# Reading a minibinder interface through its mutants

A tyrosine near the end of the target chain offers a binder both a broad aromatic face and a polar tip. It belongs to a DUF3874 domain-containing protein from Parabacteroides, paired here with a 92-residue minibinder. Every structure and binding effect below is a computational prediction, with no experimental measurement behind it.

Target sequence: MKITPSFYRISAEEDVFNRYYHKPLPNESVKTYSAAEIYRRLKQKSPESMRNVSVQRLAQTLSAIGIERIHTRYGNLYRVVSYPSQ

Starting binder: SEEVKAKIERIIRELGRKAGIKDSEIDMAVGNILPGNKYPIVVRIKKKYAEKFVEVIEEAVKGKEEDLRISAVPQGNDVYFNIHVKEKLVLQ

This is the structural model for those sequences.
């Protein structure tokens, strides 16, 4: 028997983010990016999926799925890890 | 809470062992509780264990599937699972 995903749909921004980034695992090199920087990177990788996504909506989604946010004097940064190239 | 996060880690390691995965072959991080009383979790295991790991999880949540969301991202010889689990499922 296979796990069936939740019956409700996930947002385009959550789906795209999960394809390219994950929350840090122990002892990994973490990158700290603003929501705007993550947005630019996701837009480059999947422009059609990101067509109707704003930076603000992406930031809300990152928080809702549990990506850690750091408050800095330059704004909010998110702690993420890119999947390795393979 | 830190107690619940520690319990989640113990449960995931137990599920891993049922799937034949040594504790040293599971990498995971459990995040802080989110709105909706759910915990975000990332788990990385070798791809060869992925099918059995999913089977073990499915059996463990049988009848309570709405309390757990899981998705998988294969990357080379690894699979990364993104899991969101309701606190009530952990504490039952």
């Amino acid at each position: 028997m296979k796990i069936t995903p939740s019956f409700y749909r996930i947002s385009a921004e959550e789906d795209v983010f999960n394809r390219y980034y994950h929350k840090p695992l122990p002892n990994e090199s973490v990158k700290t990016y603003s929501a705007a920087e993550i947005y630019r990177r996701l837009k480059q990788k999947s422009p059609e999926s990101m067509r109707n996504v704003s930076v603000q909506r992406l930031a809300q989604t990152l928080s809702a799925i549990g990506i850690e946010r750091i408050h800095t004097r330059y704004g909010n940064l998110y702690r993420v890890v890119s999947y390795p190239s393979q | 809470s830190e107690e619940v996060k520690a319990k989640i880690e113990r449960i995931i390691r137990e599920l891993g062992r049922k799937a034949g995965i040594k504790d040293s072959e599971i990498d995971m991080a459990v995040g802080n509780i989110l709105p909706g009383n759910k915990y975000p979790i990332v788990v990385r295991i070798k791809k060869k264990y992925a099918e059995k790991f999913v089977e073990v999880i499915e059996e463990a949540v049988k009848g309570k599937e709405e309390d757990l969301r899981i998705s998988a991202v294969p990357q080379g010889n690894d699979v990364y699972f993104n899991i969101h689990v309701k606190e009530k499922l952990v504490l039952q």

Each mutant is built from and compared with the working design, the best so far. Mutations are always in the binder.

## 1. Ala29→Met

Problem: Ala29, in strand 1, grazes the target loop from Lys23 to Pro26. Would you expect Ala29→Met to destabilise the complex?

Solution: Yes, the complex is likely destabilised. Methionine rests against target Leu25 and Pro26, and binder Val79 and His84 gain packing, but binder Val54 loses target Ile3. The added bulk may shift how the binder sits.

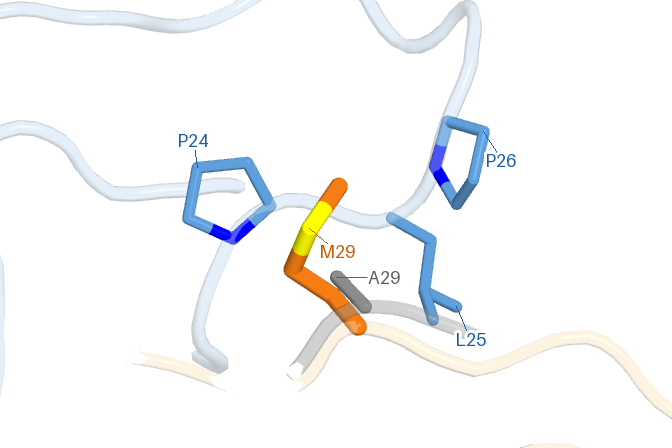
Ala29→Met beside Pro24, Leu25 and Pro26, with the old side chain gray, the new one orange and target residues blue. In every panel, a dashed line is a polar contact in that particular model; the text goes by what most predictions agree on, which may be fewer bonds.

## 2. Met28→Val and His84→Phe

Problem: Met28, in strand 1, brushes target Leu25 and Pro26; His84, in strand 4, hydrogen-bonds to the backbone of target Ile65. Would this mutant hurt the binder's grip?

Solution: No, it is predicted to improve it, and becomes the working design. Val28 stays peripheral, Phe84 trades the hydrogen bond for packing against Ile65, and binder Pro40 loses target Gly66. A nonpolar ring plausibly suits isoleucine, though neither mutation is tested alone.

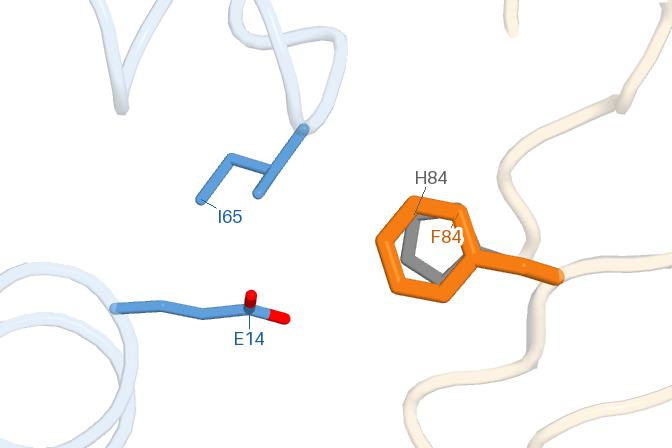
His84→Phe with target Glu14 and Ile65.

## 3. Ala50→Ser and Val73→Ser

Problem: Ala50, in helix 2, skims target Met1; Val73, in strand 3, lies against target Tyr83. Does the binder bind better with serine at both?

Solution: No, predicted binding is much worse. Ser50 makes no lasting contact, while Ser73 still meets Tyr83. A small polar side chain may cover the ring poorly, but either mutation could contribute.

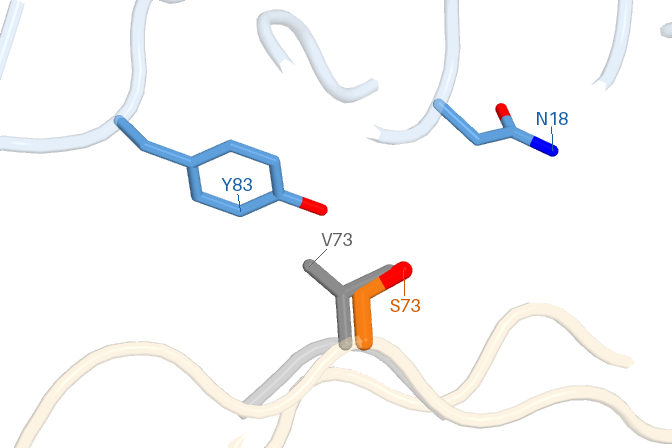
Val73→Ser with target Asn18 and Tyr83.

## 4. Leu68→Pro and Tyr80→Arg

Problem: Leu68, in strand 3, has no lasting target contact; Tyr80, in strand 4, nestles against target His22, Leu25 and Tyr83. Would you expect these mutations to destabilise the complex?

Solution: Yes, it is likely severely destabilised, and no reliable binding arrangement emerges. Proline could disrupt the strand's backbone hydrogen bonding, and arginine may fit poorly where a ring sat.

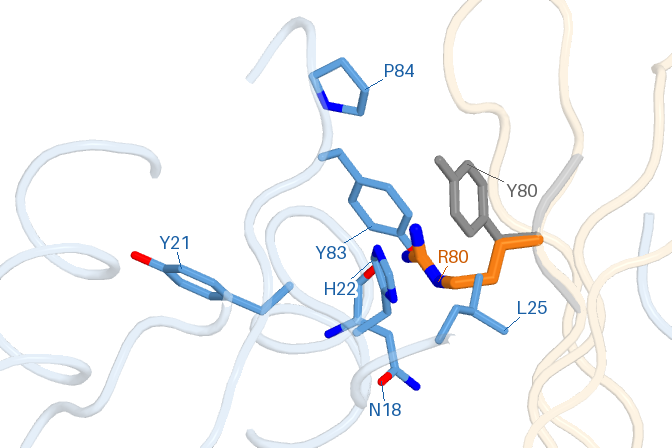
Tyr80→Arg, overlaid on the earlier design's pose, with target Asn18, Tyr21, His22, Leu25, Tyr83 and Pro84.

## 5. Ala29→Val and Ala50→Tyr

Problem: Ala29 now sits against target Leu25, and Ala50 skims Met1. Would this mutant hurt the grip?

Solution: Yes, predicted binding weakens greatly. Val29 adds target Pro26; Tyr50 covers Met1 and Lys2 and hydrogen-bonds to the Lys2 and Ile3 backbone. Binder Asp27, however, loses Leu25. Crowding at 29 would fit the methionine result too, though Tyr50 may share responsibility.

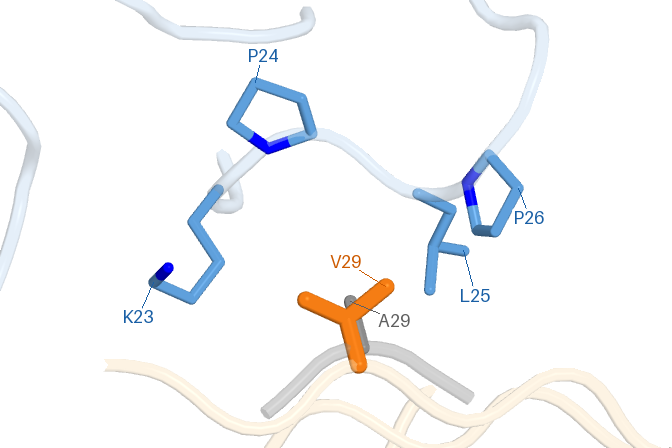
Ala29→Val with target Lys23, Pro24, Leu25 and Pro26.

## 6. Val42→Ile

Problem: Val42, in strand 2, leans on target Lys23 and Leu25. Does the binder bind better with Val42→Ile?

Solution: Yes, predicted binding is better, and the mutation joins the working design. Isoleucine keeps the same partners, so its extra carbon may simply fill the space beside them more snugly.

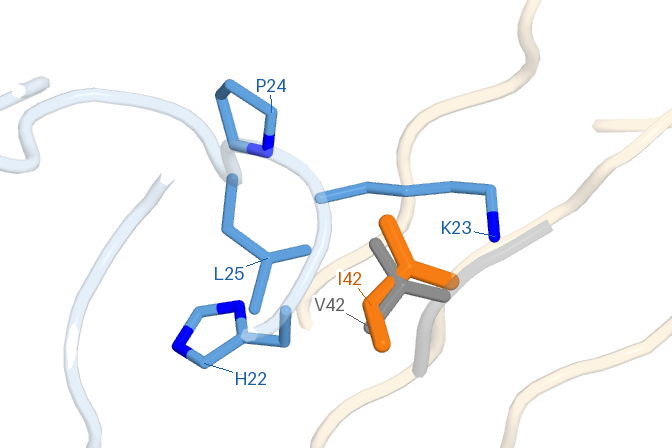
Val42→Ile with target His22, Lys23, Pro24 and Leu25.

## 7. Leu34→Phe and Glu58→Asp

Problem: Leu34, in a loop, covers target Ile65 and Gly66; Glu58, in helix 2, grazes target Thr4. Would you expect these mutations to destabilise the complex?

Solution: Yes, it is likely strongly destabilised. Phe34 keeps Gly66 but exchanges Ile65 for Ser63, while Asp58 brushes Lys2 and Ile3. Losing a nonpolar partner may be costly, although aspartate also favors helices less than glutamate.

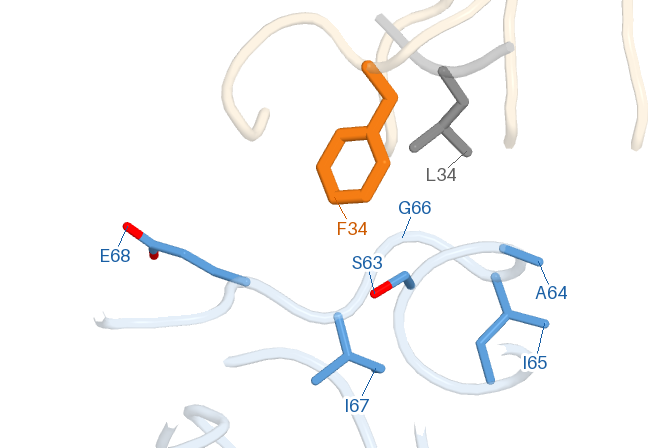
Leu34→Phe with the target stretch from Ser63 to Glu68.

## 8. Arg69→Leu

Problem: Arg69, in strand 3, lies against target Tyr8 and forms a salt bridge with target Glu14. Would Arg69→Leu hurt the grip?

Solution: Yes, predicted binding weakens sharply, and the model cannot place the binder reliably. Leucine is shorter and uncharged, so the lost pairing with Glu14 is a likely cause.

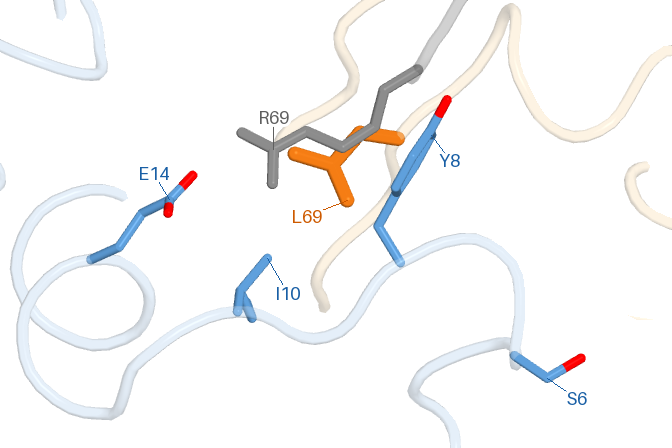
Arg69→Leu with target Ser6, Tyr8, Ile10 and Glu14.

## 9. Val73→Gly and Gln75→Ile

Problem: Both strand 3 residues contact target Tyr83, and Gln75 also hydrogen-bonds to target Ser85. Does this mutant bind better?

Solution: No, it is predicted to be much worse, with its placement uncertain. Glycine removes a side chain and may loosen the strand; isoleucine's side chain cannot hydrogen-bond. Either could matter.

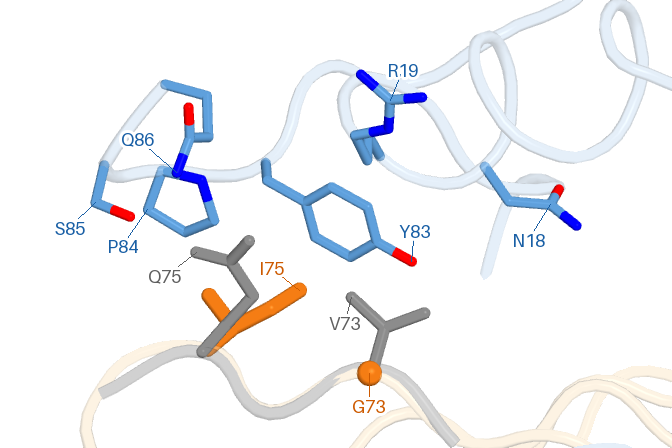
Val73→Gly and Gln75→Ile, overlaid on the earlier design's pose, with target Asn18, Arg19 and Tyr83 to Gln86.

## 10. Ile70→Asn

Problem: Ile70, in strand 3, now only skims target Pro5, Ser6 and Phe7. Would you expect Ile70→Asn to destabilise the complex?

Solution: No, stability likely stays about the same, so Ile70 remains. Asn70 grazes target Thr4, and binder Lys47 picks up Met1. Position 70 seems to contribute little here.

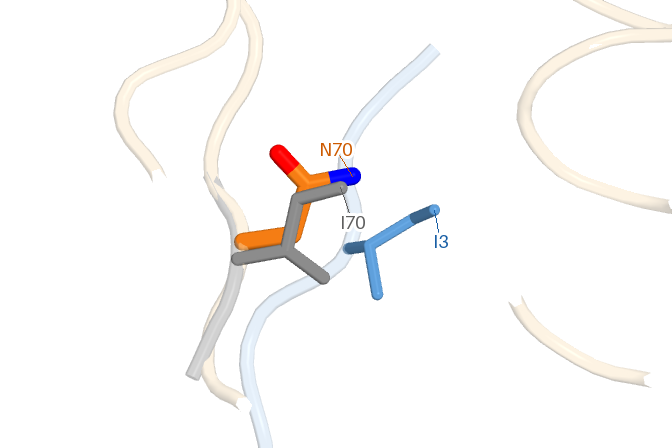
Ile70→Asn with target Ile3.

## 11. Ala72→Asn

Problem: Ala72, in strand 3, lightly touches target Ile3. Would Ala72→Asn hurt the grip?

Solution: No, predicted binding holds steady, and the working design is unchanged. Asparagine brushes target Thr4 instead, apparently swapping one marginal contact for another.

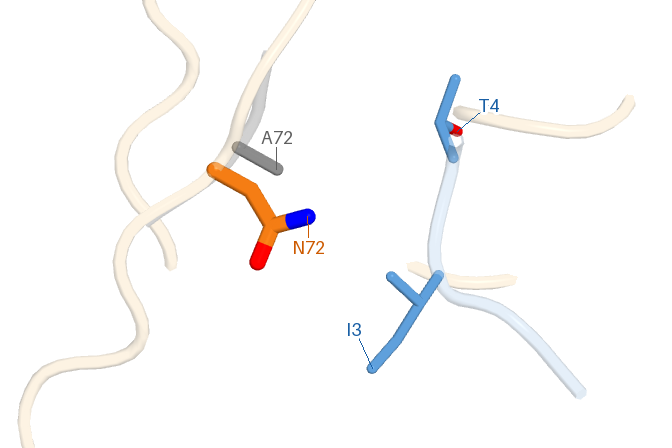
Ala72→Asn with target Ile3 and Thr4.

## 12. Glu51→Ile and Gln75→Leu

Problem: Glu51, in helix 2, grazes target Met1; Gln75 meets Tyr83 and hydrogen-bonds to Ser85. Does this mutant bind better?

Solution: No, predicted binding is far worse. Ile51 has no lasting contact, and binder Asp27 loses Leu25. Leu75 rests on target Tyr83 and Pro84 without the hydrogen bond. This spot may prefer a polar side chain, but Ile51 could also be responsible.

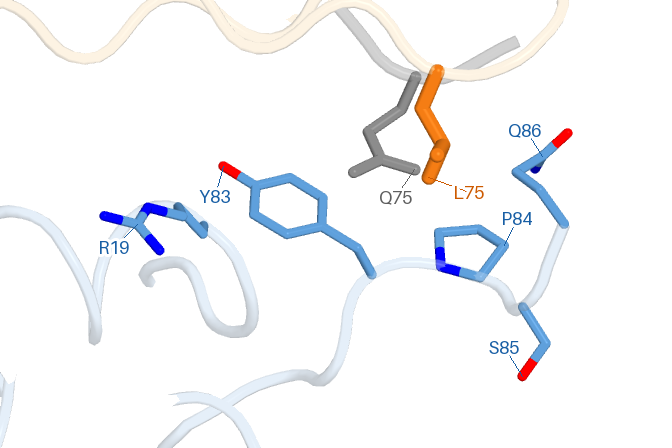
Gln75→Leu with target Arg19, Tyr83, Pro84, Ser85 and Gln86.

## 13. Arg69→Glu and Tyr80→Trp

Problem: Arg69 engages target Tyr8 and Glu14; Tyr80 sits among target His22, Leu25 and Tyr83. Would you expect these mutations to destabilise the complex?

Solution: Yes, it is likely severely destabilised, with no dependable binding geometry. Glu69 would probably repel Glu14. Since replacing Arg69 alone is already so damaging, this says little about tryptophan.

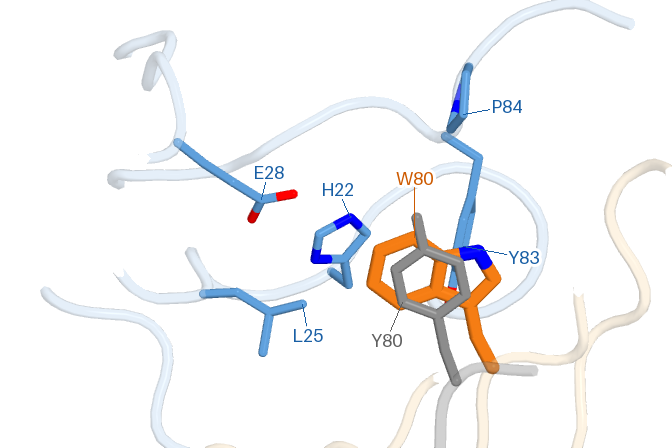
Tyr80→Trp with target His22, Leu25, Glu28, Tyr83 and Pro84.

## 14. Ala72→Met

Problem: Ala72 makes only glancing contact with target Ile3. Would Ala72→Met hurt the grip?

Solution: No, predicted binding is about the same, and Ala72 stays. Methionine settles against Ile3, while binder Gln75 loses its hydrogen bond to Ser85. These may cancel, or both may be minor.

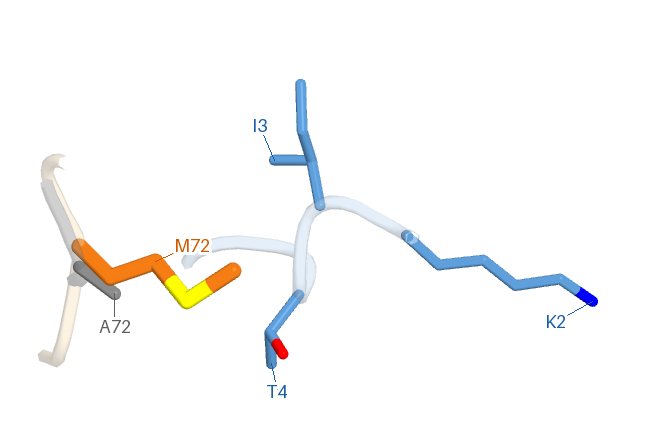
Ala72→Met with target Lys2, Ile3 and Thr4.

## 15. Pro40→Ala and Arg69→Asn

Problem: Pro40, in strand 2, now rests on target Lys23; Arg69 engages Tyr8 and Glu14. Does this mutant bind better?

Solution: No, predicted binding is much worse. Ala40 only skims target Lys23 and Ile65, and Asn69 keeps Tyr8 but loses the salt bridge. New contacts from binder Ile42 and Gln75 do not compensate. Charge loss fits every substitution at 69, though Ala40 may contribute.

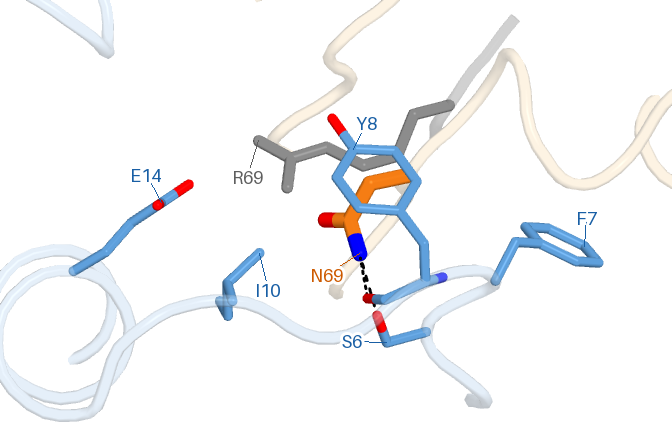
Arg69→Asn with target Ser6, Phe7, Tyr8, Ile10 and Glu14.

## 16. Ile42→Met

Problem: Ile42 lies against target Lys23 and Leu25. Would you expect Ile42→Met to destabilise the complex?

Solution: Yes, it is likely greatly destabilised, and no trustworthy placement emerges. Nonpolar character alone appears insufficient here; the contacts do not explain so large a drop.

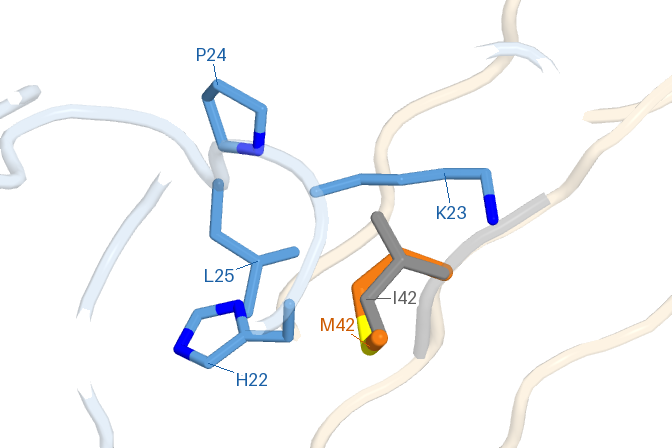
Ile42→Met, overlaid on the earlier design's pose, with target His22, Lys23, Pro24 and Leu25.

## 17. Val28→Met and Ile42→Gln

Problem: Val28 brushes target Leu25 and Pro26; Ile42 leans on Lys23 and Leu25. Would this mutant hurt the grip?

Solution: No, it is predicted to improve it, and becomes the working design. The restored Met28 stays peripheral. Gln42 keeps both partners, adds target His22 and hydrogen-bonds to the Lys23 backbone. Similarly sized methionine lacks that amide, which may explain the contrast, although Gln42 is not tested alone.

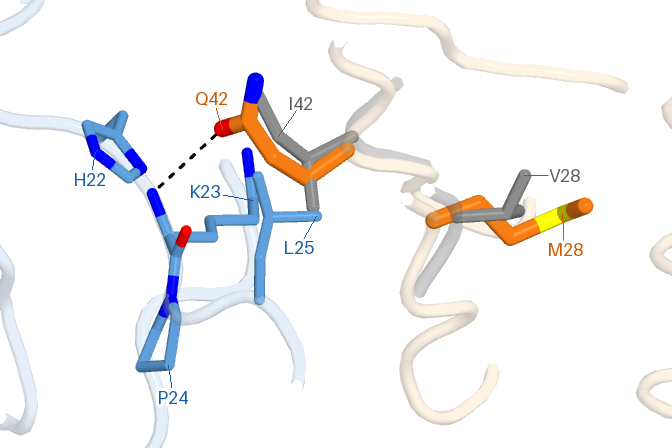
Ile42→Gln and Val28→Met with target His22, Lys23, Pro24 and Leu25.

## What this target wants

The best design overall is mutant 17, which differs from the start by Val42→Gln and His84→Phe. It is predicted to bind far better than the start, with a confidently modelled interface.

Final binder: SEEVKAKIERIIRELGRKAGIKDSEIDMAVGNILPGNKYPIQVRIKKKYAEKFVEVIEEAVKGKEEDLRISAVPQGNDVYFNIFVKEKLVLQ

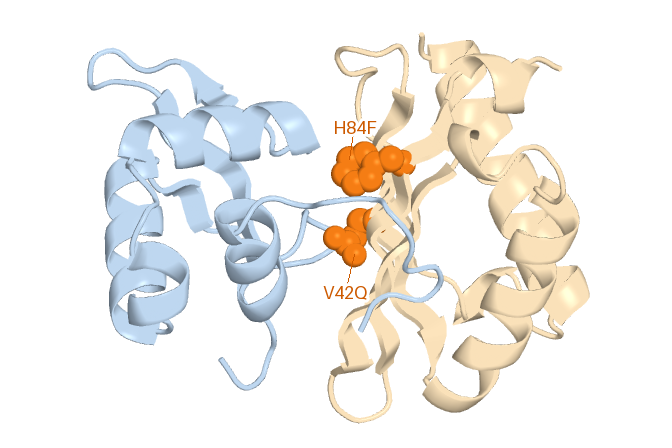
The final complex, with the target pale blue, the binder pale orange and side chains that differ from the start as orange spheres.

The predictions most clearly favor binder Arg69, whose long, positive side chain spans target Tyr8 and Glu14. Along the target loop from His22 to Leu25, they favor glutamine at binder position 42, which combines packing with a backbone hydrogen bond; isoleucine also improves on valine. Binder Asp27, Ala29 and Arg44 surround Leu25, and Arg44 pairs with target Glu28, though positions 27 and 44 are never varied.

The favored design meets target Tyr83 with nonpolar Val73, polar Gln75 and aromatic Tyr80, and covers target Ile65 with nonpolar Leu34 and Phe84. These preferences are less certain because they come from paired mutations. Binder positions 70 and 72 appear tolerant.

The predictions argue against losing the positive charge at 69, placing methionine at 42 or enlarging Ala29, and more tentatively against shrinking Val73, making position 75 nonpolar or putting proline in strand 3.